User: The target is the copper chaperone PCu(A)C from Sphingomonas, and this may be one domain of it: MMKPCLLALAAVAATSATMAPTGVQVSGWARPTVNGQSSAAAYLVIRNYGPGADRLVSVSSPAANMAGVHRSQISGGVARMRSAGSIVVPAGKMLAMAPGGLHVMLMGLRNPLRTGATLPLTVLFEHGGERQIRLPIQMNAPYDQPHGH
User: The binder is an 83-residue minibinder, and this is the starting design: MEVKKGKRYRIRFLLIESDSDAEKAIYVVLEDKDGNPVKAGVLMDINRKTPDIFTLDAKADQTLYLKVDPLSPDEFEVRIRID

Computed backbone of the complex, before any changes:
């Protein structure tokens, strides 16, 4: 009779202690206005930590009559300005707006946008829901923001 | 665009296609390879008749990247010429 008795030790599995960010997270910046202008640009960074793709449904601000996403593209000596179509951020991906690409256009500003203040935005995602954020108003992108070269 | 230290560059913007006859507003900036503006960007009101001009006096040999953003809600096209 063969009798090797092997006690199975239960291995204590170390659980991951660090919680990763979840869902869709939004940051960015807005440019100040000049000379009584009632329109301005803002540039969002959208990080999708969720398990599926998500879609930007709308952008609004109490500071403006309207807000929407627009796109520019230069090819063959022509800049083409288009309303952005569906803005989709795949699972685990980031979408960064920057001058010369995508931006939020704010129209009918109630007050000038001044450097050092913040711009309130409401951003709605199809699956991720609503985000209420405050963007810094400044001449250039924050140092830690992506740029598009 | 490649620029040479000490040269002046004029970039002309002319409205060529649009959904409407209204003037259009654009924001224009030149950036270096790291995404930093080489001078303050400008807002321009453009039309079909007279080009608006952005001028750069280059302070270094480098490659610059022209960025043009609309500030009008319409869809439109702008011709860009550099001389």
């Amino acid at each position: 009779m063969m009798k090797p008795c092997l006690l199975a030790l239960a291995a204590v599995a170390a659980t991951s202690a660090t919680m990763a960010p979840t869902g869709v997270q939004v940051s960015g910046w807005a440019r100040p206005t000049v000379n009584g202008q009632s329109s301005a640009a803002a540039y969002l960074v959208i990080r999708n930590y969720g398990p599926g793709a998500d879609r930007l449904v709308s952008v609004s601000s109490p500071a403006a009559n309207m807000a929407g996403v627009h796109r520019s593209q230069i090819s063959g000596g022509v800049a083409r300005m288009r309303s952005a179509g569906s803005i989709v951020v795949p699972a685990g991906k980031m979408l960064a707006m920057a001058p010369g690409g995508l931006h939020v256009m704010l129209m009918g500003l109630r007050n000038p946008l001044r450097t050092g203040a913040t711009l309130p935005l409401t951003v709605l995602f199809e699956h991720g829901g609503e985000r209420q954020i405050r963007l810094p108003i400044q001449m250039n992108a924050p140092y830690d923001q992506p740029h598009g070269h | 665009m490649e620029v040479k230290k000490g040269k002046r560059y004029r970039i002309r913007f002319l409205l060529i296609e649009s959904d409407s006859d209204a003037e259009k507003a654009i924001y224009v900036v030149l950036e270096d390879k790291d995404g930093n503006p080489v001078k303050a960007g400008v807002l321009m009101d453009i039309n079909r008749k007279t080009p608006d001009i952005f001028t750069l006096d280059a302070k270094a040999d480098q490659t610059l990247y022209l960025k043009v953003d609309p500030l009008s809600p319409d869809e439109f096209e702008v011709r860009i010429r550099i001389d």
User: Where on the target does it sit?

Advisor: Mostly on strands and loops around the target's Tyr43, Ala79 to Ser83 and His103 to Met107, with Arg31 and the tail residues His147 to His149 at one edge. The binder's strand 6 runs through the middle: Lys67 lies along the target's Pro99 and Gly100, Val68 sits on Ile74, Ala79 and Met81, Asp69 hydrogen-bonds to Tyr43, and Pro70 rests on Met81, His103 and Met105. Strand 7 pairs with the target's Gly77 to Met81, and strand 3 faces Arg31 and His149. The structures are computed, and the effects on binding, however plausible, are only predictions; nothing here is measured.

User: Start with strand 3, where the binder's Glu31 lies against the target's His149. With respect to the target, does the p.Glu31Lys variant bind more tightly than the baseline?

Advisor: No; predicted binding is much weaker, and the baseline stays as it is. Glu31 loses its place against His149, and Lys31 finds no lasting contact. Nearby, the backbone hydrogen bonds from Asp32 and Gly35 to His149 go too, as does Pro37's contact with Asn140. A likely reason is the swap of a negative charge for a positive one beside a histidine and not far from Arg31.

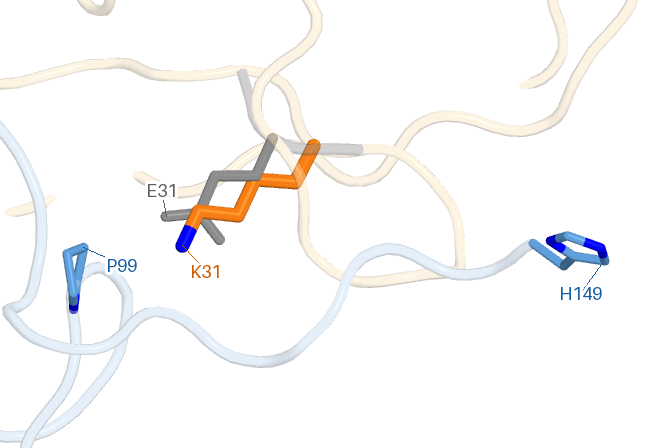
Close-up of p.Glu31Lys, with the old side chain in gray, the new one in orange, and the target's Pro99 and His149 in blue. These views use one predicted model apiece and draw its polar contacts as dashes; the description keeps to bonds found in a majority of the models.

User: Val29 is on the same strand and makes no lasting contact. True or false: p.Val29Tyr strengthens predicted binding to the target.

Advisor: False; binding is predicted to get weaker, so Val29 stays. Tyr29 does gain contacts: it hydrogen-bonds to the target's Arg31 and lies against Arg31 and Pro99. Elsewhere, though, Pro70 loses its backbone hydrogen bond to His103, and Leu71 loses its contact with Ala40. Perhaps the much larger side chain unsettles the neighbouring contacts more than its own can repay.

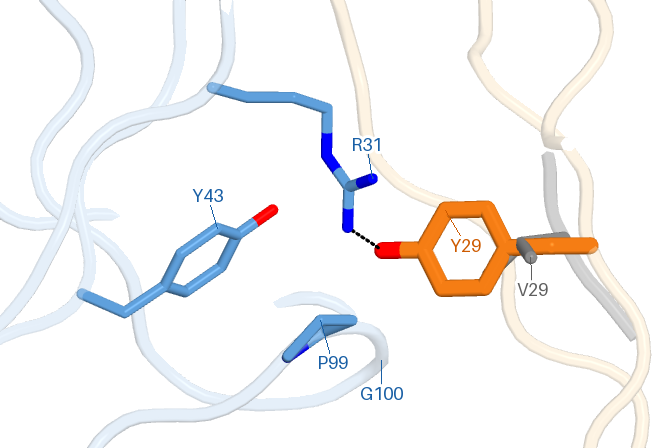
Close-up of p.Val29Tyr, with the target's Arg31, Tyr43, Pro99 and Gly100.

User: On strand 7, the binder's Ile80 sits against the target's Ile74 and Ala79. Is p.Ile80Thr likely to make the binder stickier toward the target?

Advisor: No, likely less sticky, and the edit is dropped. Thr80 keeps the backbone pairing with Gly77 and adds a side-chain hydrogen bond to that residue's backbone, but the greasy contact with Ile74 and Ala79 disappears. The inference is that this nonpolar patch prefers a nonpolar partner. Pro70's hydrogen bond to His103 and Leu71's contact with Ala40 are also lost.

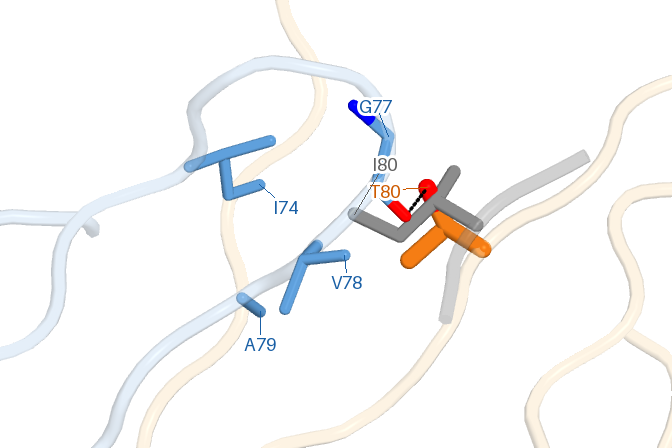
Close-up of p.Ile80Thr, with the target's Ile74, Gly77, Val78 and Ala79.

User: Asn36 is on strand 4, near the target's tail but without a lasting contact. With respect to the target, does the p.Asn36Arg variant bind more tightly than the baseline?

Advisor: Yes, it is predicted to bind more tightly, and Arg36 joins the baseline. The contacts don't say why: like Asn36, Arg36 holds no lasting contact with the target in this model.

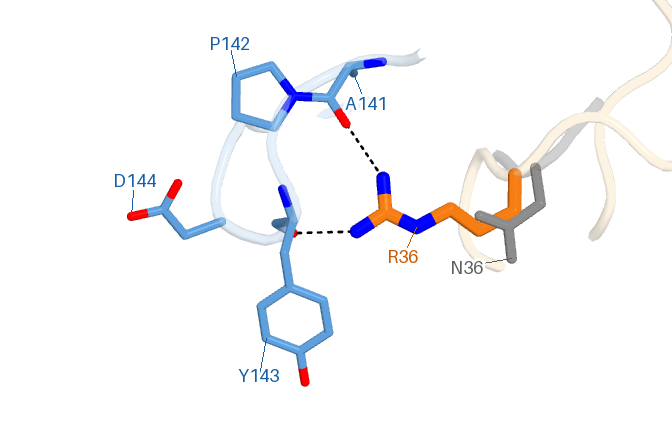
Close-up of p.Asn36Arg, with the target's Ala141, Pro142, Tyr143 and Asp144.

User: Back to strand 6, where the binder's Lys67 lies along Pro99 and Gly100 and hydrogen-bonds to His149. True or false: p.Lys67Arg strengthens predicted binding.

Advisor: False; predicted binding gets much weaker, and Lys67 stays. Arg67 keeps Pro99 but loses Gly100 and the hydrogen bond to His149, and it ends up close to the target's Arg31. Tyr27 moves off Arg31, and the backbone hydrogen bonds from Asp32 to His149 and from Val68 to Ser72 are lost. The charge is the same as before, so the likelier trouble is the bulkier arginine crowding another positive group.

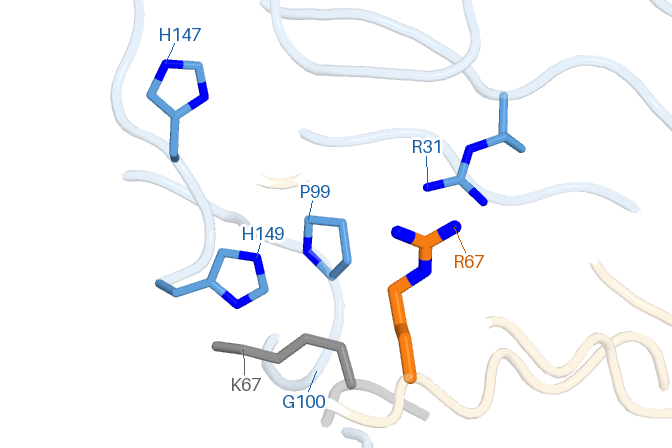
Close-up of p.Lys67Arg, with the target's Arg31, Pro99, Gly100, His147 and His149.

User: Next, two edits in the loop before strand 7. Ser72 only grazes Met105, while Glu75 lies against Arg82 and hydrogen-bonds to the backbone of Ser83. Is the variant with p.Ser72Val and p.Glu75Leu likely to be stickier toward the target?

Advisor: No, likely less sticky, so neither edit is kept. Val72 merely brushes Gln37, Ser39 and Met105. Leu75 still touches Arg82 but cannot make the side-chain hydrogen bond to Ser83, a plausible part of the cost. Asp69 also loses its contact with His103, and Pro70 its backbone hydrogen bond there. With both edits made together, the blame can't be divided.

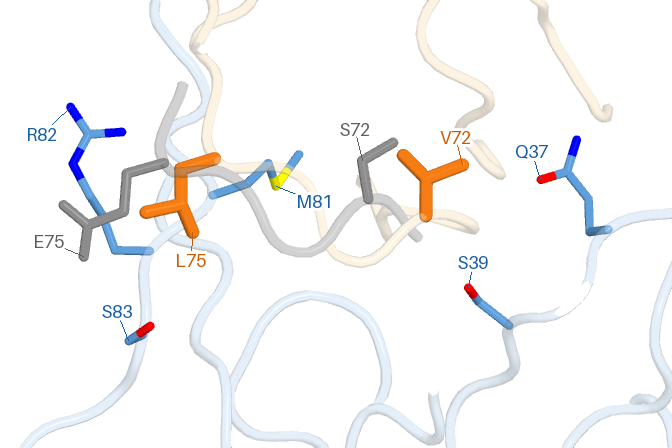
Close-up of p.Ser72Val and p.Glu75Leu, with the target's Gln37, Ser39, Met81, Arg82 and Ser83.

User: What about an uncharged side chain at Glu31? With respect to the target, does the p.Glu31Met variant bind more tightly than the baseline?

Advisor: No; predicted binding is much weaker, and Glu31 stays. Met31 leaves His149 and lies against Pro99 instead. Lysine fares badly here as well, so the two variants together suggest that this spot wants the negative charge, not merely a long side chain.

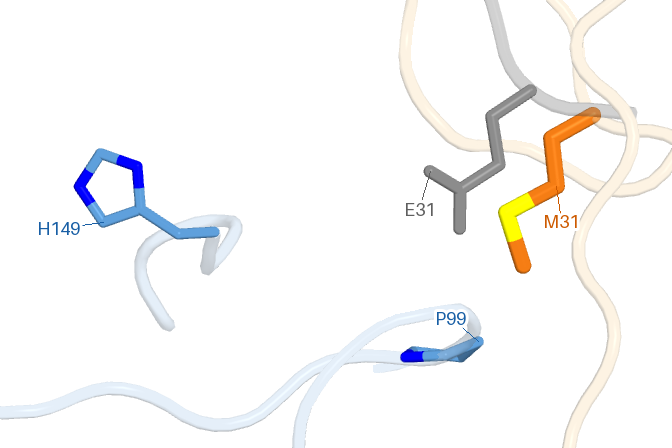
Close-up of p.Glu31Met, with the target's Pro99 and His149.

User: Leu71 is in the loop after strand 6. Its backbone hydrogen-bonds to the target's Ser39, and its side chain rests on Ala40. True or false: p.Leu71Phe strengthens predicted binding.

Advisor: False; binding is predicted to weaken, and Leu71 stays. That isn't obvious from the contacts. Phe71 reaches Ser39, Ala40 and Met105, and Lys67 and Asp69 each pick up a hydrogen bond, to the backbone of Pro99 and to Ser72. Only the backbone hydrogen bond to Ser39 is missing. A ring may simply be too bulky here, but that is a guess.

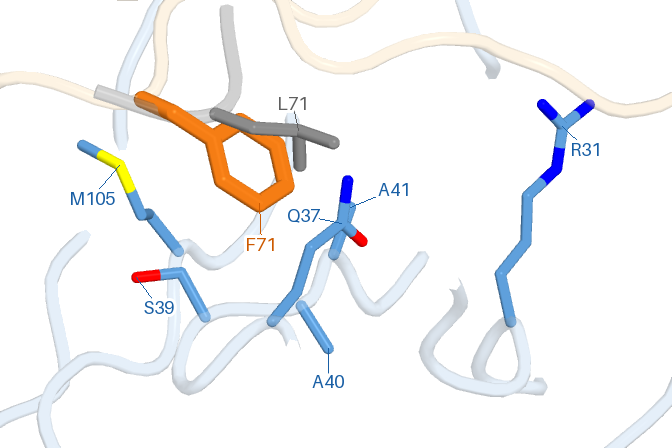
Close-up of p.Leu71Phe, with the target's Arg31, Gln37, Ser39, Ala40, Ala41 and Met105.

User: The baseline now has Arg36. Is p.Arg36Ile likely to make the binder stickier toward the target?

Advisor: No, likely less sticky, and Arg36 stays. Neither side chain holds a lasting contact, and the one listed loss is at a distance, Pro70's backbone hydrogen bond to His103. An exposed greasy side chain may suit this edge less than a charged one, though the contacts don't settle it.

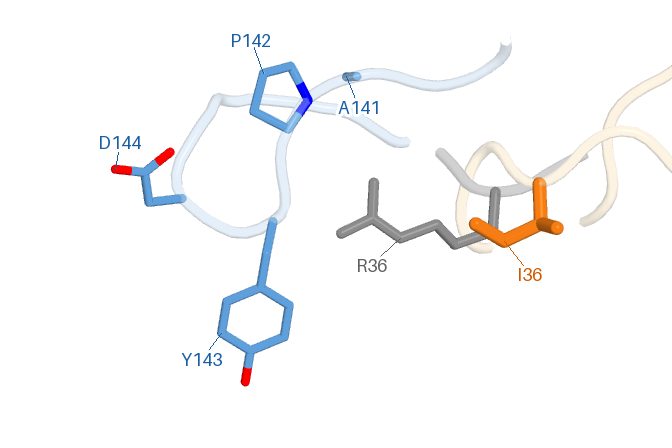
Close-up of p.Arg36Ile, with the target's Ala141, Pro142, Tyr143 and Asp144.

User: Now a pair: p.Asp34Lys, in the turn that grazes His147 and His149, and p.Leu71Ala. With respect to the target, does this variant bind more tightly than the baseline?

Advisor: No; binding is predicted to be weaker, and both edits are dropped. Lys34 only grazes His147. Ala71 keeps the backbone hydrogen bond to Ser39 but is too short to hold Ala40. Asp32 and Tyr65 both lose His149, and Asp69 loses His103, while new hydrogen bonds from Asp69 to Ser72 and from Glu75 to Ser83 don't make up for it. Lost nonpolar surface at 71 may contribute, but the pair can't be separated.

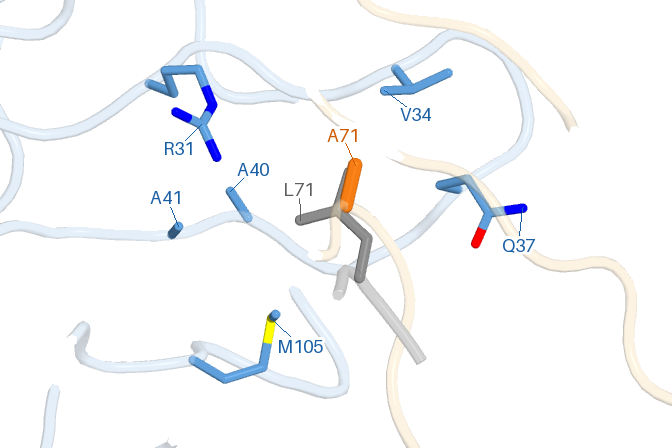
Close-up of p.Leu71Ala, with the target's Arg31, Val34, Gln37, Ala40, Ala41 and Met105.

User: Another pair: p.Leu71Asp, and p.Glu77Arg on strand 7, where Glu77 forms salt bridges with the target's Arg80 and Arg82. True or false: together they strengthen predicted binding.

Advisor: False; predicted binding gets weaker, and the baseline is unchanged. Asp71 forms a salt bridge with Arg31, but Asp69 loses its own with the same residue. Arg77 gives up both salt bridges and sits near Arg80, where like charges should repel. That is a reasonable suspect, though the variant doesn't isolate it.

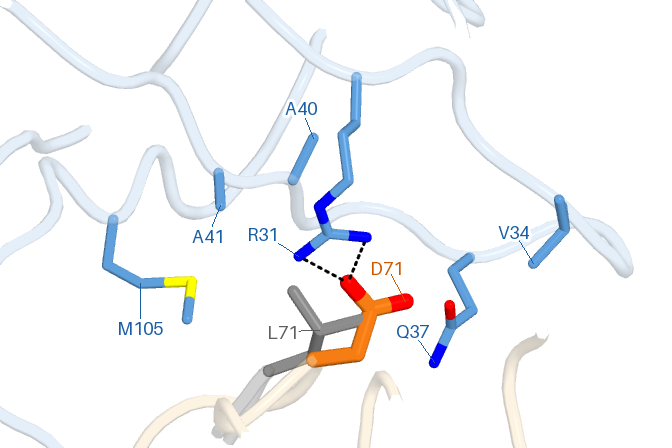
Close-up of p.Leu71Asp, with the target's Arg31, Val34, Gln37, Ala40, Ala41 and Met105.

User: Consider p.Val29Lys with p.Val78Ile. Val29 grazes Pro99, and Val78 pairs through its backbone with the target's Ala79. Is this variant likely to be stickier toward the target?

Advisor: No, likely much less sticky, so both valines stay. Ile78 keeps the backbone pairing. Lys29 lands near Arg31, another positive charge, which probably hurts. Lys67 comes away from Pro99 and Gly100, and Asp32 loses its backbone hydrogen bond to His149. The contacts point more toward Lys29, but the edits were made together.

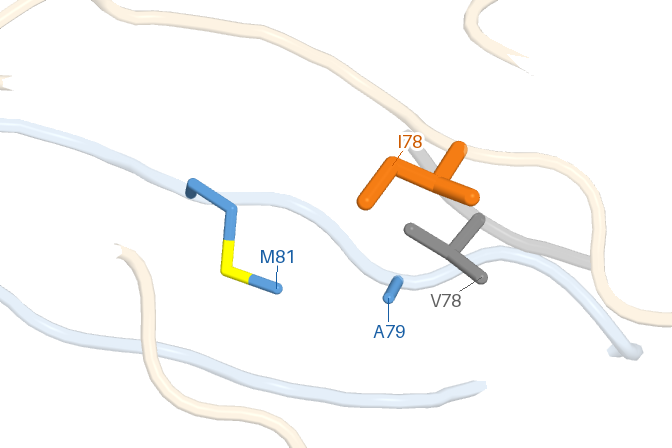
Close-up of p.Val78Ile, with the target's Ala79 and Met81.

User: Return to Leu71 with a flexible side chain of similar size. With respect to the target, does the p.Leu71Met variant bind more tightly than the baseline?

Advisor: No, predicted binding is essentially unchanged, and Leu71 stays. Met71 rests on Ser39 and Ala40, giving up the backbone hydrogen bond to Ser39. A similar size and greasiness probably explain the near tie.

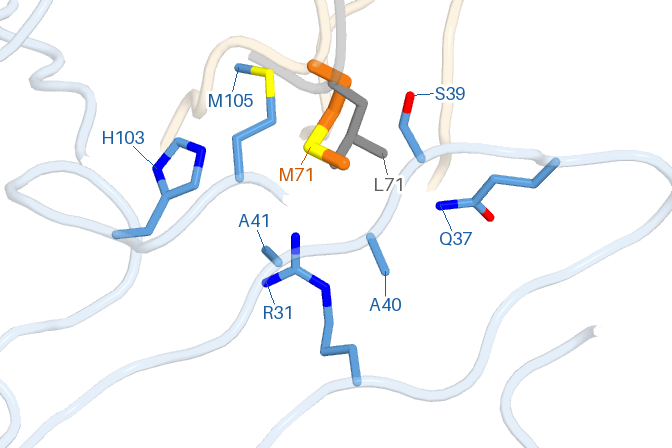
Close-up of p.Leu71Met, with the target's Arg31, Gln37, Ser39, Ala40, Ala41, His103 and Met105.

User: Glu75 still lies against Arg82 and hydrogen-bonds to the backbone of Ser83. True or false: p.Glu75Asn strengthens predicted binding.

Advisor: True, binding is predicted to improve, and Asn75 joins the baseline. Asn75 keeps both contacts despite being shorter and uncharged. The only listed change elsewhere is a loss, Val68's contact with Ala79, so the contacts show what is preserved but not where the gain comes from.

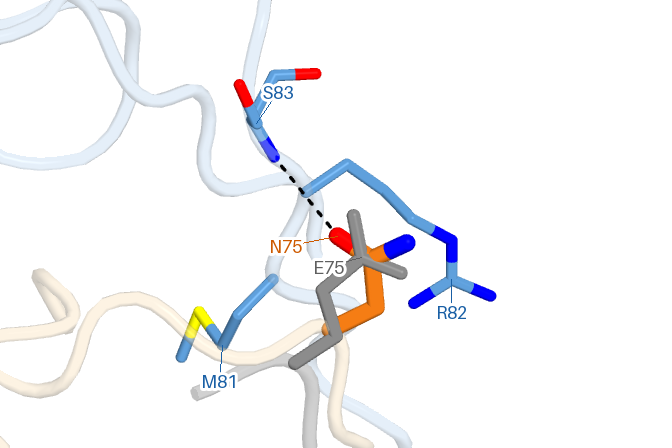
Close-up of p.Glu75Asn, with the target's Met81, Arg82 and Ser83.

User: Now the middle of strand 6, with p.Val68Lys and p.Asp69Gln. Val68 sits on Ile74 and Met81; Asp69 has a salt bridge with Arg31 and hydrogen bonds to Tyr43 and the backbone of Gly100. Is this variant likely to be stickier toward the target?

Advisor: No, likely far less sticky, and both residues stay as they were. Neither Lys68 nor Gln69 can be placed reliably in the model, so their new contacts are unknown. The edits put a charge where a nonpolar side chain sat and remove the charge that paired with Arg31. Either could do harm, and the variant doesn't say which matters more.

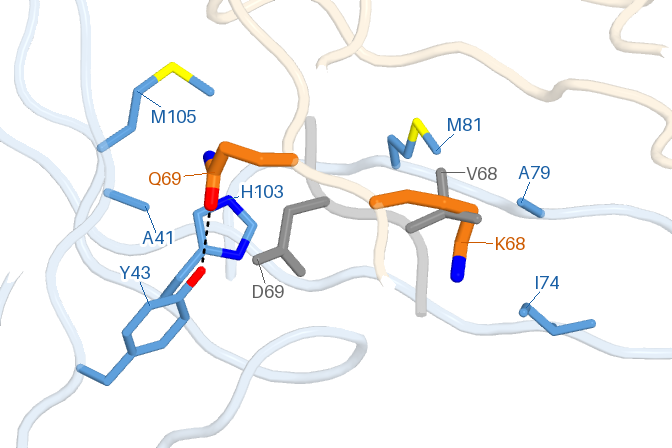
Close-up of p.Val68Lys and p.Asp69Gln, with the target's Ala41, Tyr43, Ile74, Ala79, Met81, His103 and Met105.

User: Next, p.Pro37Ala on strand 4, where Pro37 rests on Asn140, together with p.Glu77Asp. With respect to the target, does this variant bind more tightly than the baseline?

Advisor: Yes, it is predicted to bind more tightly, and both edits are carried forward. Ala37 now hydrogen-bonds to Asn140 through its backbone, and Arg36 settles against Asn140 too. Asp77 keeps the salt bridge with Arg82 but not the one with Arg80. Val42 takes over at Gln37 from Leu43 and also reaches Val34. The new contacts gather around position 37, which hints at its importance, but the credit belongs to the pair.

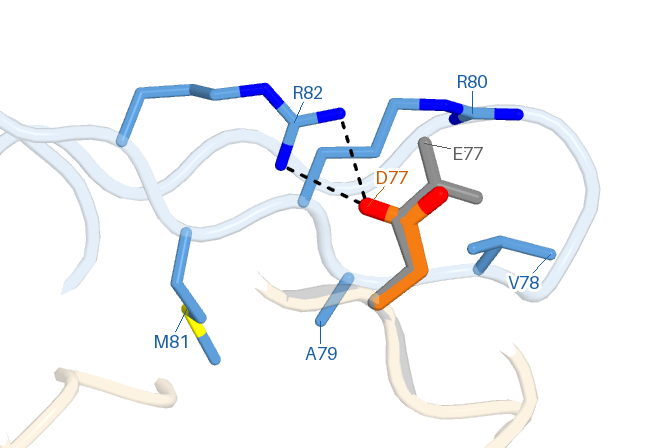
Close-up of p.Glu77Asp, with the target's Val78, Ala79, Arg80, Met81 and Arg82.

User: With those in place, take p.Gly35Gln and p.Leu71Ile. Gly35 grazes Asn140, His147 and His149. True or false: this variant strengthens predicted binding.

Advisor: False; predicted binding gets much weaker, and neither edit is kept. Gln35 does touch His147 and hydrogen-bonds to the backbone of Gly148. Ile71, however, only brushes Ser39 and Met105, losing Leu71's backbone hydrogen bond and its hold on Ala40. Adding a side chain where glycine had none may also disturb this tight edge. The two effects can't be told apart.

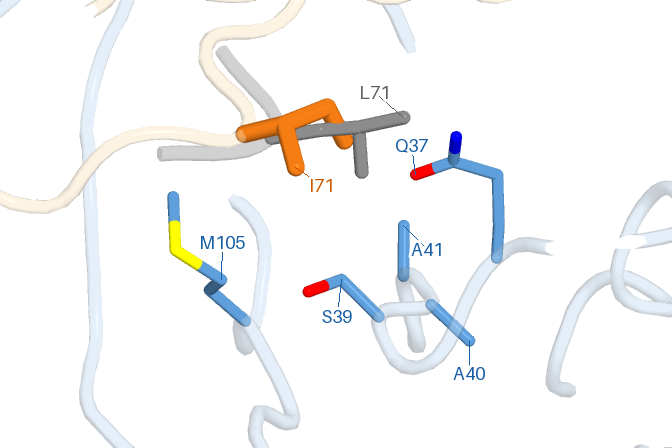
Close-up of p.Leu71Ile, with the target's Gln37, Ser39, Ala40, Ala41 and Met105.

User: Val42 now touches the target's Val34 and Gln37. Is p.Val42Pro likely to make the binder stickier toward the target?

Advisor: No, likely unchanged, and Val42 stays. Pro42 has no lasting contact, but Leu43 moves back onto Gln37, Glu31 lies against His149, and Lys33 gains a backbone pairing with His149. Those gains may offset the loss.

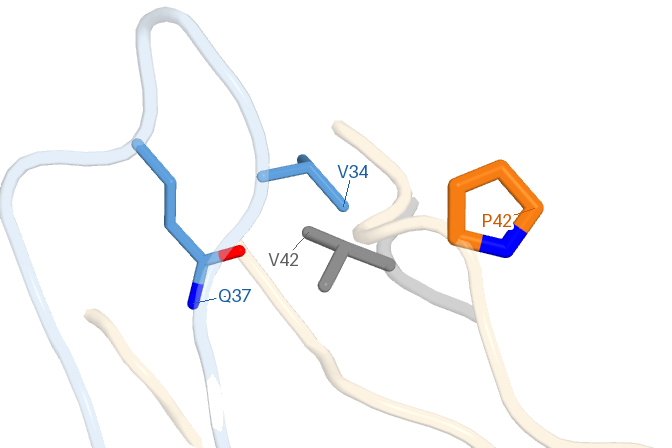
Close-up of p.Val42Pro, with the target's Val34 and Gln37.

User: Ser20 is in a loop away from the target. With respect to the target, does the p.Ser20Thr variant bind more tightly than the baseline?

Advisor: No, predicted binding is essentially unchanged, and Ser20 stays. Neither side chain touches the target, so a small effect is no surprise. Leu43 replaces Val42 at Val34 and Gln37, Pro73 gains Met105, and Asp77 loses Arg80.

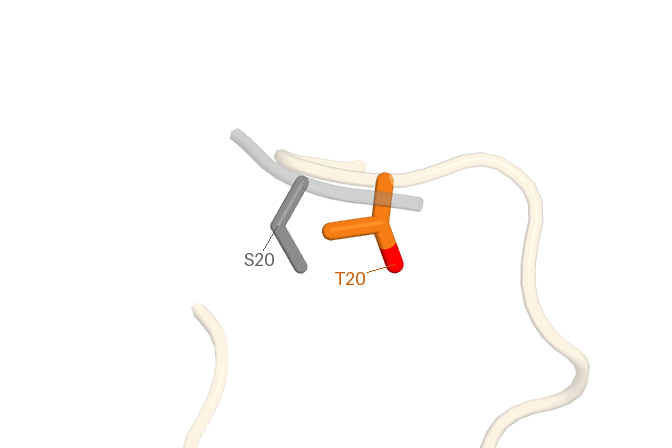
Close-up of p.Ser20Thr, where no target residue is close enough to be drawn.

User: So which design comes out best overall?

Advisor: The baseline carrying p.Asn36Arg, p.Glu75Asn, p.Pro37Ala and p.Glu77Asp. It is predicted to bind far better than the starting design, and its interface is modelled with confidence. Arg36 now lies against Asn140 and hydrogen-bonds to the backbone of Ala141, while Glu31 hydrogen-bonds to His149.
Best design: MEVKKGKRYRIRFLLIESDSDAEKAIYVVLEDKDGRAVKAGVLMDINRKTPDIFTLDAKADQTLYLKVDPLSPDNFDVRIRID

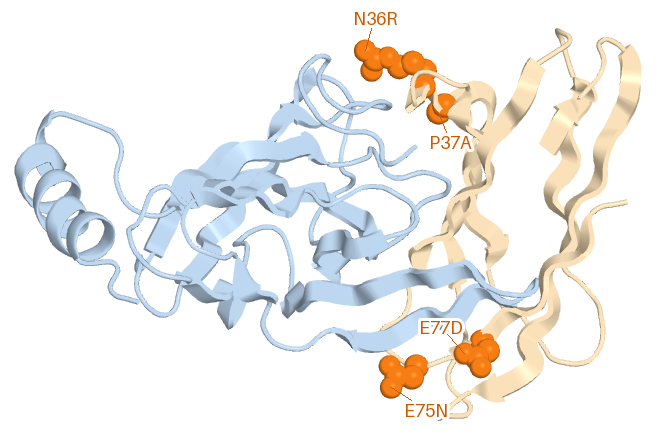
The whole complex, with the target in pale blue, the binder in pale orange, and the side chains that differ from the start as orange spheres.

User: What does this target want from a binder, then?

Advisor: The predictions favor a negative charge at Glu31, facing His149; both lysine and methionine cost a lot there. They favor lysine over arginine at 67, beside Pro99, Gly100 and the target's Arg31. Near that arginine, extra positive charge or bulk looks risky: tyrosine at 29 does worse, and so does lysine, though that came with another edit.

In the center, keep Val68 nonpolar and Asp69 acidic, with the caution that they were only changed together. Ile80 should stay greasy against Ile74. Position 71 favors leucine or methionine; phenylalanine does worse, as do alanine, aspartate and isoleucine, each tested alongside another edit.

At the edges, arginine at 36 beats both asparagine and isoleucine. Asparagine at 75 beats glutamate and keeps the hydrogen bond to Ser83, which leucine cannot make. Facing Arg80 and Arg82, an acid at 77 makes sense, and arginine there is best avoided; aspartate and Ala37 improve the design as a pair, so their shares are unknown. Gly35 is probably best left alone, again on paired evidence. Positions 20 and 42 tolerate the changes tried.

The broader lesson is that a new contact isn't automatically a gain. Several variants add contacts and are still predicted to bind less well, so ask what each edit disturbs as well as what it touches.